Q: What chemical problem does this face of the target, a gammaproteobacterial NADH ubiquinone oxidoreductase (possibly one domain of it), pose for a small binder?
Target sequence: MNKFKASILSLLLIAPVSTLSADKLMIDNFDAQSRQAWAYFSDQVMGGVSVGTVDYIDRDGESYAHMTGEVSTDNNGGFIQIRRSIAKGSVSSATGVYLKVRGNSQQYFIHLRTSGTVLPWQYYQAGFETSGDWQIVRLPLADFKGSGSWLRKSLVPGSIRSIGVLAYGRDHSAEIDVAEIGFYN
Starting binder sequence: EEEKFELGHLPGSAAEKIDEAMEKYNIDPKDYVDEGDNPYEIYIRPDAPEPFKEEMRKAYEKYLEEINQ

Structure prediction before any mutation:
């Protein structure tokens, strides 16, 4: 039977593999084990004066990171953040970043660093707004902007090496909860 | 021996000059830069091209001047 010999069944076998990839590539839900992958730091690592903290909270069956602080641009600073590594090649099929988030109606940012962004001022950035209610935010990788003119304009998903959640770039009070963060395709 | 730099938010002009030097001399920082304990602590390998190292030192000195003002 040429249809079966022509690997129509093989094409069908390939199709089921694609359905395993659902729309989400969840990296972290901030449970007790996964939260250990995140590091908090502020612009004090570079002489800035911002202050803040992260707390990991388990409430009503939901785990989340709770980052709070006072961001100051004094001393050429202007951030607090949490960040984790992304395993090489683990998000090669991604087309965007998603997160489940709430906050104090301030703007926050995702910074992506890649194998090509080894200098501290090199990153790809996309911003998002918060509200007091939990919401899903989707940030297409195509909307991320490189921090310098010589960086590749298009982010290559397979090159992603870390992801950060930042309060960034201006004086403000930060309060943001993140319950999920990952990639989607 | 590697040179250590703590260069988070450089002034835009300093970062721009380093980027210009990398482009002019075809320098790929992946070949010469190691990350320390966080993204804002970097080490420059001793075999890095001298023009790149010179721009890094200038940028670092300017940064130190600004945080001490």

A: The site mixes greasy and polar surface. The target's Phe41, Met46, Phe79, Val118, Leu119, Trp121 and Trp150 want apolar cover, while Arg83, Arg113, Asn75 and Asn76 lose water when buried and want polar partners. A binder has to satisfy both at once. Everything here is computed, not measured: the poses are modelled, and each change in binding reflects how a structure prediction model rates that variant's interface.

Q: Begin with helices 1 and 2 of the binder. Tell me whether D19T, M22L, E66L and I67Q together affect how it binds the target.

A: They seem to: predicted binding improves, and this candidate becomes the working design. Binder Thr19 still packs on the target's Trp150, as Asp19 did. Leu22 keeps only a marginal contact with Leu119, where Met22 also covered Trp150. Leu66 loses Glu66's hydrogen bond to Asn76. Ile67 packed on Asn75; Gln67 instead hydrogen-bonds to the backbone of Met46 and Asn75 and rests on Gly47. A polar side chain plausibly suits that exposed backbone better, but the four edits are not separated.

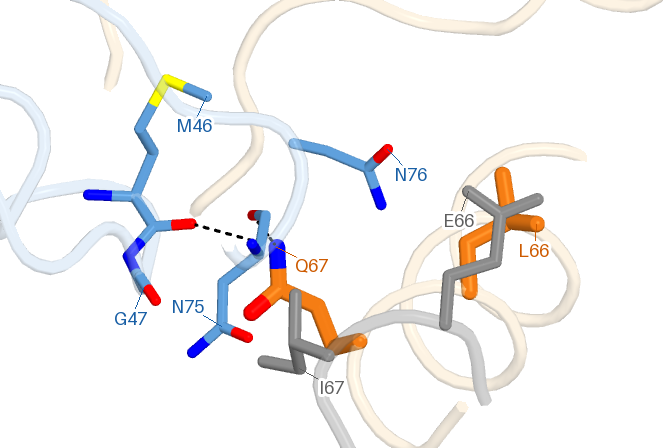
Close-up of I67Q and E66L, with the old side chains gray, the new ones orange and the target's Met46, Gly47, Asn75 and Asn76 blue. These views use one predicted model apiece and draw its polar contacts as dashes; the discussion ignores those that don't recur across predictions.

Q: Next, two loop positions. Classify the effect of G8E plus Y40W on binding to the target: increased, decreased or unchanged?

A: Decreased, by prediction, so the working design stays. Tyr40 packs on the target's Phe41, Val45, Met46, Phe79 and Pro120 and hydrogen-bonds to Arg113; Trp40 keeps only Pro120. Residue 8 touches the target marginally before and after. The pose shifts, and binder Glu35 loses its salt bridge with Arg83. Trp's larger ring system may not fit where Tyr sat, though G8E could share the blame.

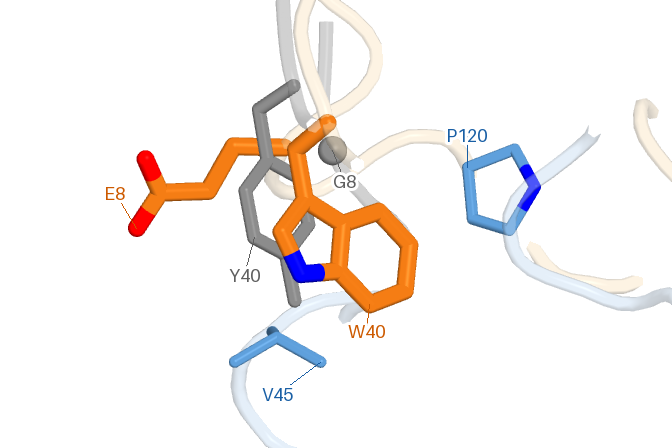
Close-up of Y40W and G8E, the old binder laid onto the new pose, with the target's Val45 and Pro120.

Q: Summarise the binding consequence of the candidate carrying A15L, I18M, V33E and P39Y.

A: Reduced binding, by a large predicted margin; it is not carried forward. In the working design, Ala15 on helix 1 packs on the target's Trp121 and Trp150, Ile18 on Trp121, strand residue Val33 on Val118, and loop residue Pro39 on Phe41, Arg83 and Arg113. The model finds no placement it trusts for the variant, so its new contacts can't be read. Putting Glu's charge against apolar Val118 is a plausible liability, but no single edit can be blamed.

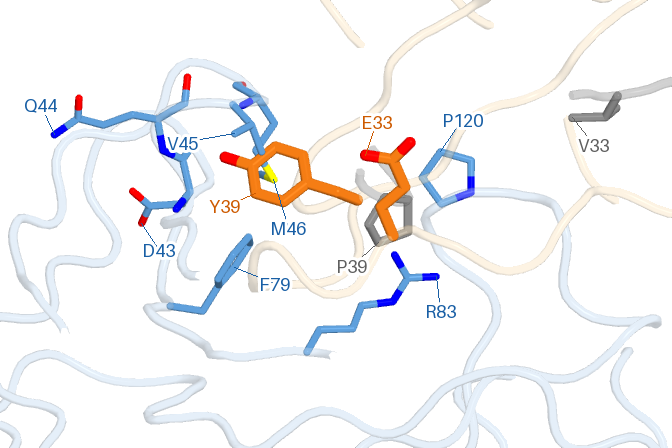
Close-up of V33E and P39Y, the variant laid onto the earlier design's pose, with the target's Asp43, Gln44, Val45, Met46, Phe79, Arg83 and Pro120.

Q: Leu10 sits in a loop near the start of the binder. Tell me whether L10F affects how the binder binds the target.

A: It seems to: predicted binding weakens, and the working design stands. Leu10 packs on the target's Trp121, whereas Phe10 has only a faint contact with Met46. The pose moves too: binder Asn38 leaves Phe41 and Val45, and Glu35 loses Arg83, while Leu22 gains Trp150. Phe is the bulkier residue, and the space beside Trp121 may not admit it.

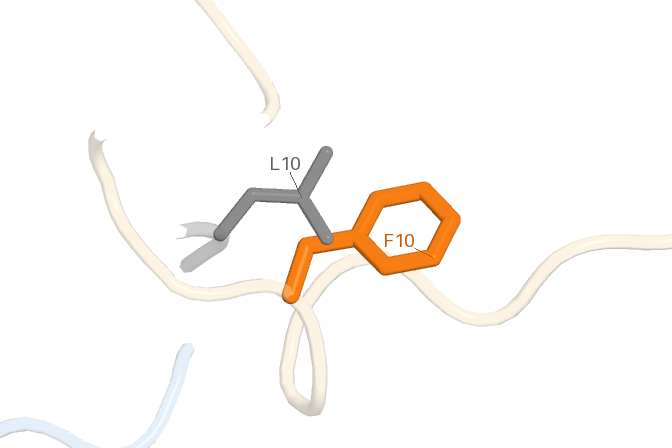
Close-up of L10F, the old binder laid onto the new pose, with no target residue close enough to be drawn.

Q: Classify the effect of E6L with L66A, on strand 1 and helix 2: increased, decreased or unchanged?

A: Unchanged, as far as the prediction can tell, and the working design is kept. Glu6 and Leu66 have only marginal contacts, with the target's Val45 and Asn76, and their replacements make no steady ones. That may be why little is lost. The pose does shift: Leu10 leaves Trp121 and Glu35 leaves Arg83, while binder Pro29 gains Leu119 and Trp150.

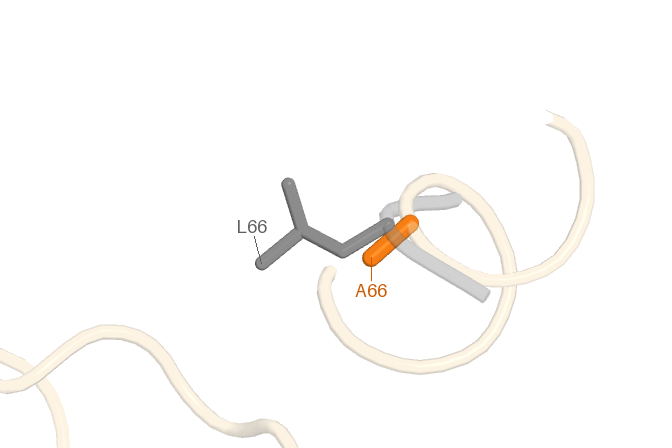
Close-up of L66A, the old binder laid onto the new pose, with no target residue close enough to be drawn.

Q: Summarise the binding consequence of P39Y together with I42F, a loop residue and a strand 3 residue.

A: Unaltered binding, by prediction; the working design remains. Tyr39 still packs on the target's Phe41 and Arg83 but gives up Arg113. Phe42 covers Leu119 and Trp121 as well as Pro120, which was Ile42's only partner. Against that wider apolar contact, Glu35 loses its salt bridge with Arg83 and Asn38 loses Phe41. The gains and losses may cancel, though the contacts alone can't prove it.

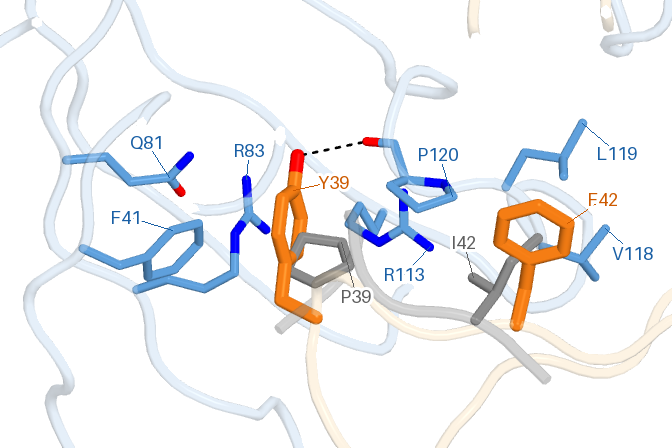
Close-up of P39Y and I42F, with the target's Phe41, Gln81, Arg83, Arg113, Val118, Leu119 and Pro120.

Q: Back to helix 1 and the Tyr40 loop. Tell me whether A15V plus Y40F affects how the binder binds the target.

A: It seems to: predicted binding improves, and both edits enter the working design. Val15 packs on the target's Trp121 and Trp150, as Ala15 did, but offers more apolar surface. Phe40 keeps all of Tyr40's packing but loses the hydrogen bond to Arg113, since it has no hydroxyl. The pair alone doesn't show which edit helps.

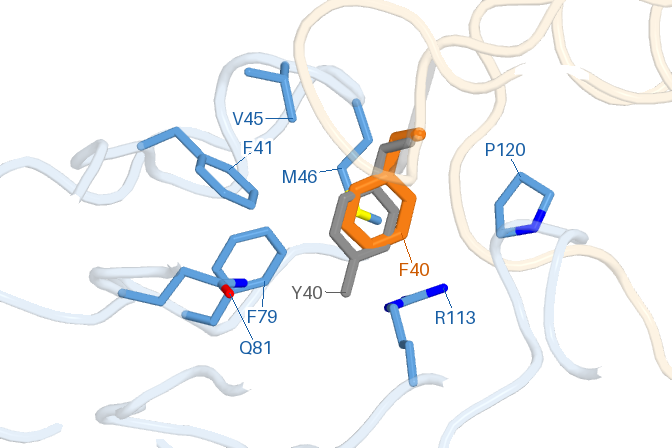
Close-up of Y40F, with the target's Phe41, Val45, Met46, Phe79, Gln81, Arg113 and Pro120.

Q: Classify the effect of E35R, on strand 2, as increased, decreased or unchanged.

A: Decreased, by prediction, so Glu35 stays. It forms a salt bridge with the target's Arg83; Arg35 makes no steady contact. The likely reason is charge: two arginines repel where Glu and Arg attract. Leu22 and Pro29 both gain packing on Trp150, but Val15 loses it.

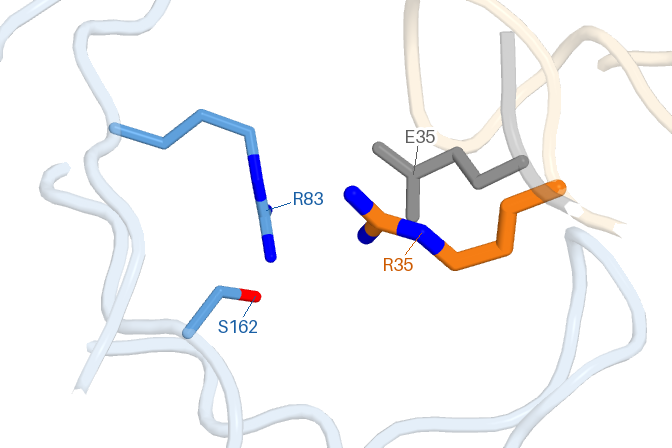
Close-up of E35R, with the target's Arg83 and Ser162.

Q: Summarise the binding consequence of V15A, which returns that helix 1 position to its original residue.

A: Reduced binding, with a large predicted loss; Val15 stays. Ala15 still packs on the target's Trp121 but no longer on Trp150. Binder Glu23 and Leu22 pick up Trp150, yet Met56 loses Trp121 and Asn38 loses Phe41 and Val45. Ala is probably too small to fill the space between the tryptophans. This single edit also suggests that Val15 drove the earlier gain made with Y40F.

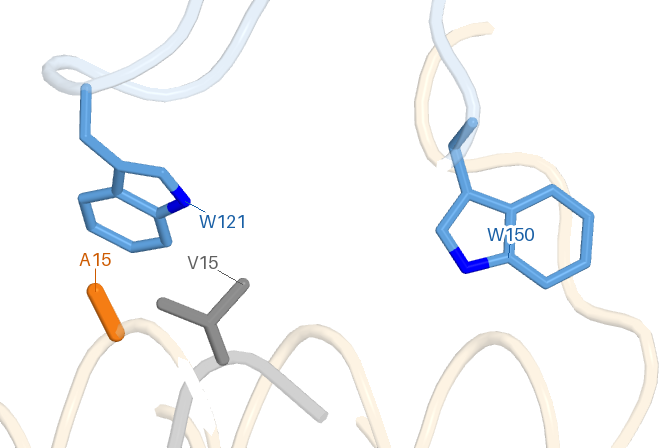
Close-up of V15A, with the target's Trp121 and Trp150.

Q: Tell me whether F40Y, which restores the hydroxyl at position 40, affects how the binder binds the target.

A: It seems to: predicted binding improves by a large margin, and Tyr40 returns to the working design. It packs on the target's Phe41, Val45, Met46 and Phe79, as Phe40 did, gives up Pro120, and regains the hydrogen bond to Arg113. That polar partner for a buried arginine is the likely benefit. Gln67 also regains its hydrogen bond to the backbone of Asn75.

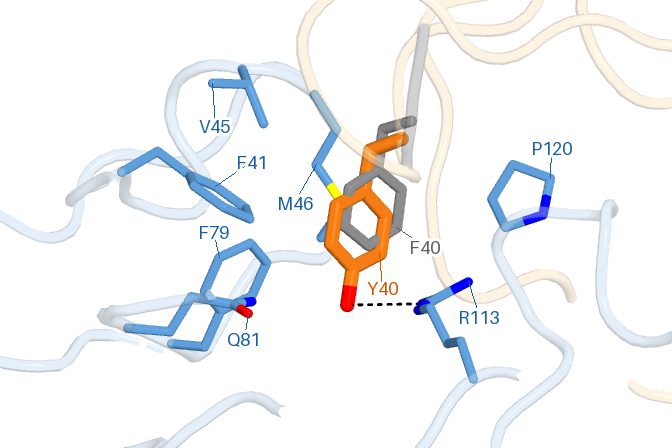
Close-up of F40Y, with the target's Phe41, Val45, Met46, Phe79, Gln81, Arg113 and Pro120.

Q: Classify the effect of E6Q with Y63F, on strand 1 and helix 2: increased, decreased or unchanged?

A: Increased, by prediction, and both edits are carried forward. Residue 6 has only marginal contacts with the target's Val45 and Met46 either way. Tyr63 hydrogen-bonds to the backbone of Met46; Phe63 gives that up and packs on Met46 and Asn76. The apolar ring may suit Met46's side chain, but the edits are not separated. Elsewhere, His9 gains a hydrogen bond from its own backbone to Asn76.

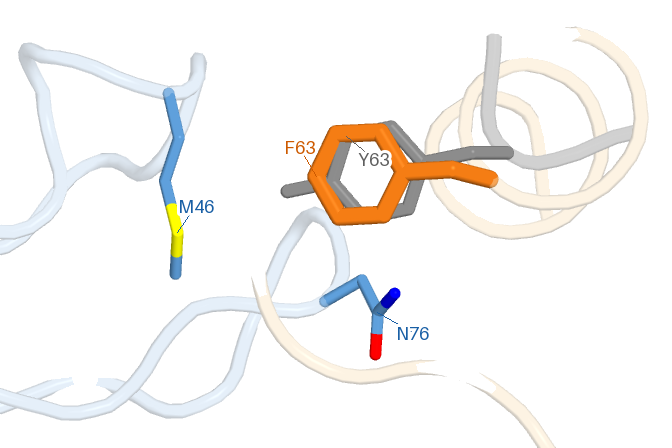
Close-up of Y63F, with the target's Met46 and Asn76.

Q: Summarise the binding consequence of Y40I.

A: Reduced binding, and the predicted drop is large, so Tyr40 stays. Ile40 packs only on the target's Val45 and Met46, losing Phe41, Phe79 and the hydrogen bond to Arg113. Glu35 now forms a salt bridge with Arg113, but that doesn't make up the loss. Ile is apolar but has neither ring nor hydroxyl, which probably explains the cost.

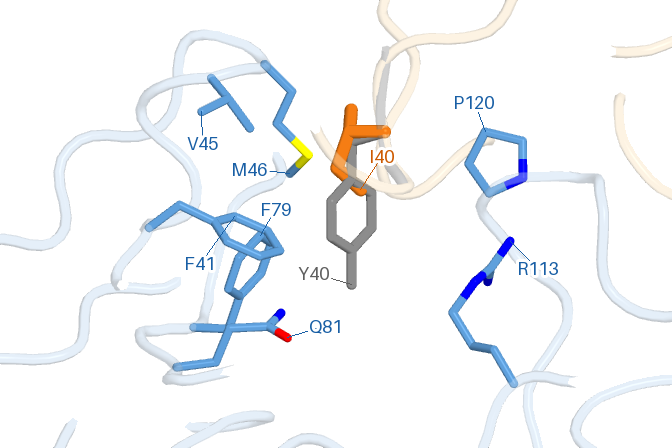
Close-up of Y40I, with the target's Phe41, Val45, Met46, Phe79, Gln81, Arg113 and Pro120.

Q: Tell me whether L7G plus P39K affects how the binder binds the target.

A: It seems to: predicted binding weakens greatly, and the working design is unchanged. Leu7, on strand 1, packs on the target's Trp121, and Pro39 on Phe41, Arg83 and Arg113. The variant has no reliable modelled pose. Gly removes the apolar side chain and Lys brings positive charge towards two arginines; either could hurt, and the pair can't be split.

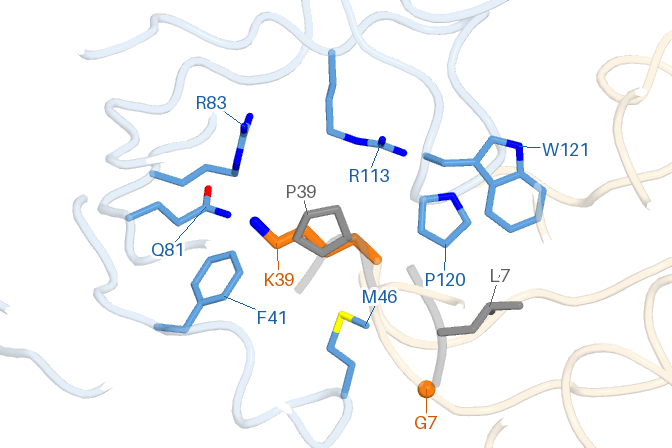
Close-up of P39K and L7G, with the target's Phe41, Met46, Gln81, Arg83, Arg113, Pro120 and Trp121.

Q: Classify the effect of V15W as increased, decreased or unchanged.

A: Decreased, by a large predicted margin; Val15 is retained. Val15 packs on the target's Trp121 and Trp150, but the model can't place the Trp15 candidate with confidence. The side chain is probably too big for the space Val fills.

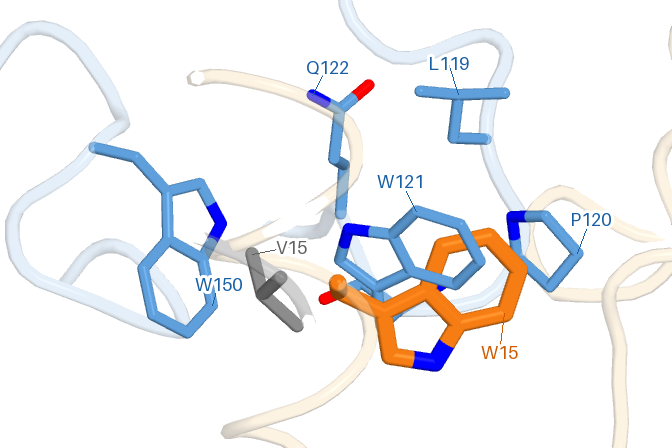
Close-up of V15W, the variant laid onto the earlier design's pose, with the target's Leu119, Pro120, Trp121, Gln122 and Trp150.

Q: Summarise the binding consequence of L7I together with Y40D.

A: Reduced binding, again by a large predicted margin, and neither edit is kept. Leu7 packs on the target's Trp121; Tyr40 packs on Phe41, Val45, Met46 and Phe79 and hydrogen-bonds to Arg113. No trustworthy pose emerges for the variant. Asp could attract Arg113, but it has no ring to cover the apolar residues, a likely handicap. The part played by L7I is unknown.

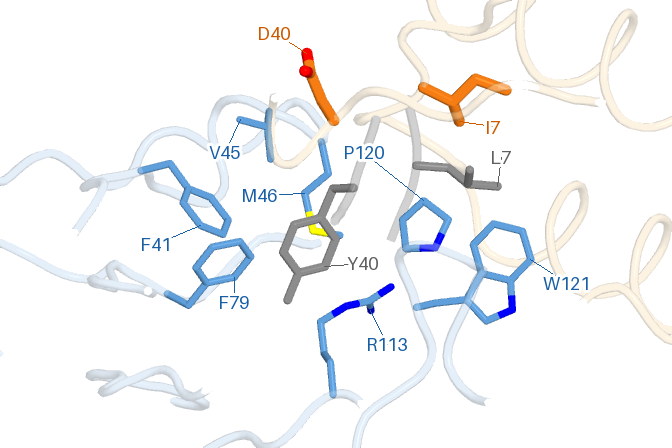
Close-up of Y40D and L7I, with the target's Phe41, Val45, Met46, Phe79, Arg113, Pro120 and Trp121.

Q: Which design stands as the overall best, and how does it compare with the start?

A: It is the working design that took in E6Q and Y63F, predicted to bind far better than the start. It differs by E6Q, A15V, D19T, M22L, Y63F, E66L and I67Q; position 40 is Tyr again.
Final binder sequence: EEEKFQLGHLPGSAVEKITEALEKYNIDPKDYVDEGDNPYEIYIRPDAPEPFKEEMRKAYEKFLELQNQ

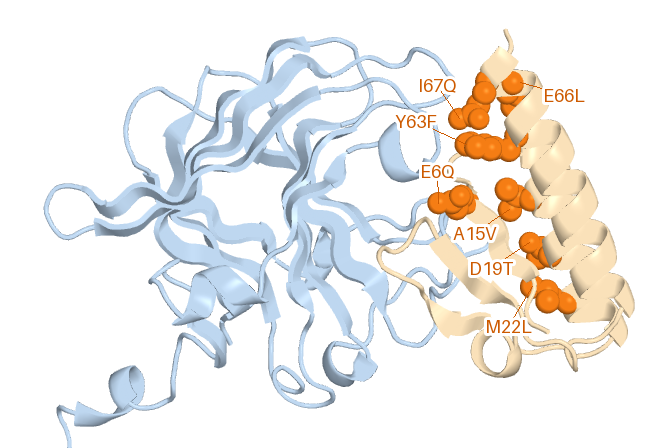
The whole final complex, with the target pale blue, the binder pale orange and the side chains that differ from the start as orange spheres.

Q: So what does this target want from a binder?

A: The predictions favor Tyr at position 40, a ring for Phe41 and Phe79 plus a hydroxyl for Arg113; Phe and Ile each fare worse there, and Trp and Asp fail in pairs. Position 15 wants a mid-sized apolar residue against Trp121 and Trp150: Val beats both Ala and Trp. Position 10 favors Leu over Phe, and position 35 an acid facing Arg83, not a base.

Other lessons are less certain because edits came together. Leu7 and Val33 appear to be worth keeping apolar. Position 39 tolerates Tyr alongside I42F, but Lys near the arginines looks risky. Gln67 and Phe63 arrived in improved candidates, without proof that either is the cause. Overall, the predictions favor fitted apolar cover for the tryptophans and polar or acidic partners for the arginines, and they disfavor oversized side chains at positions 10 and 15 and added positive charge near Arg83.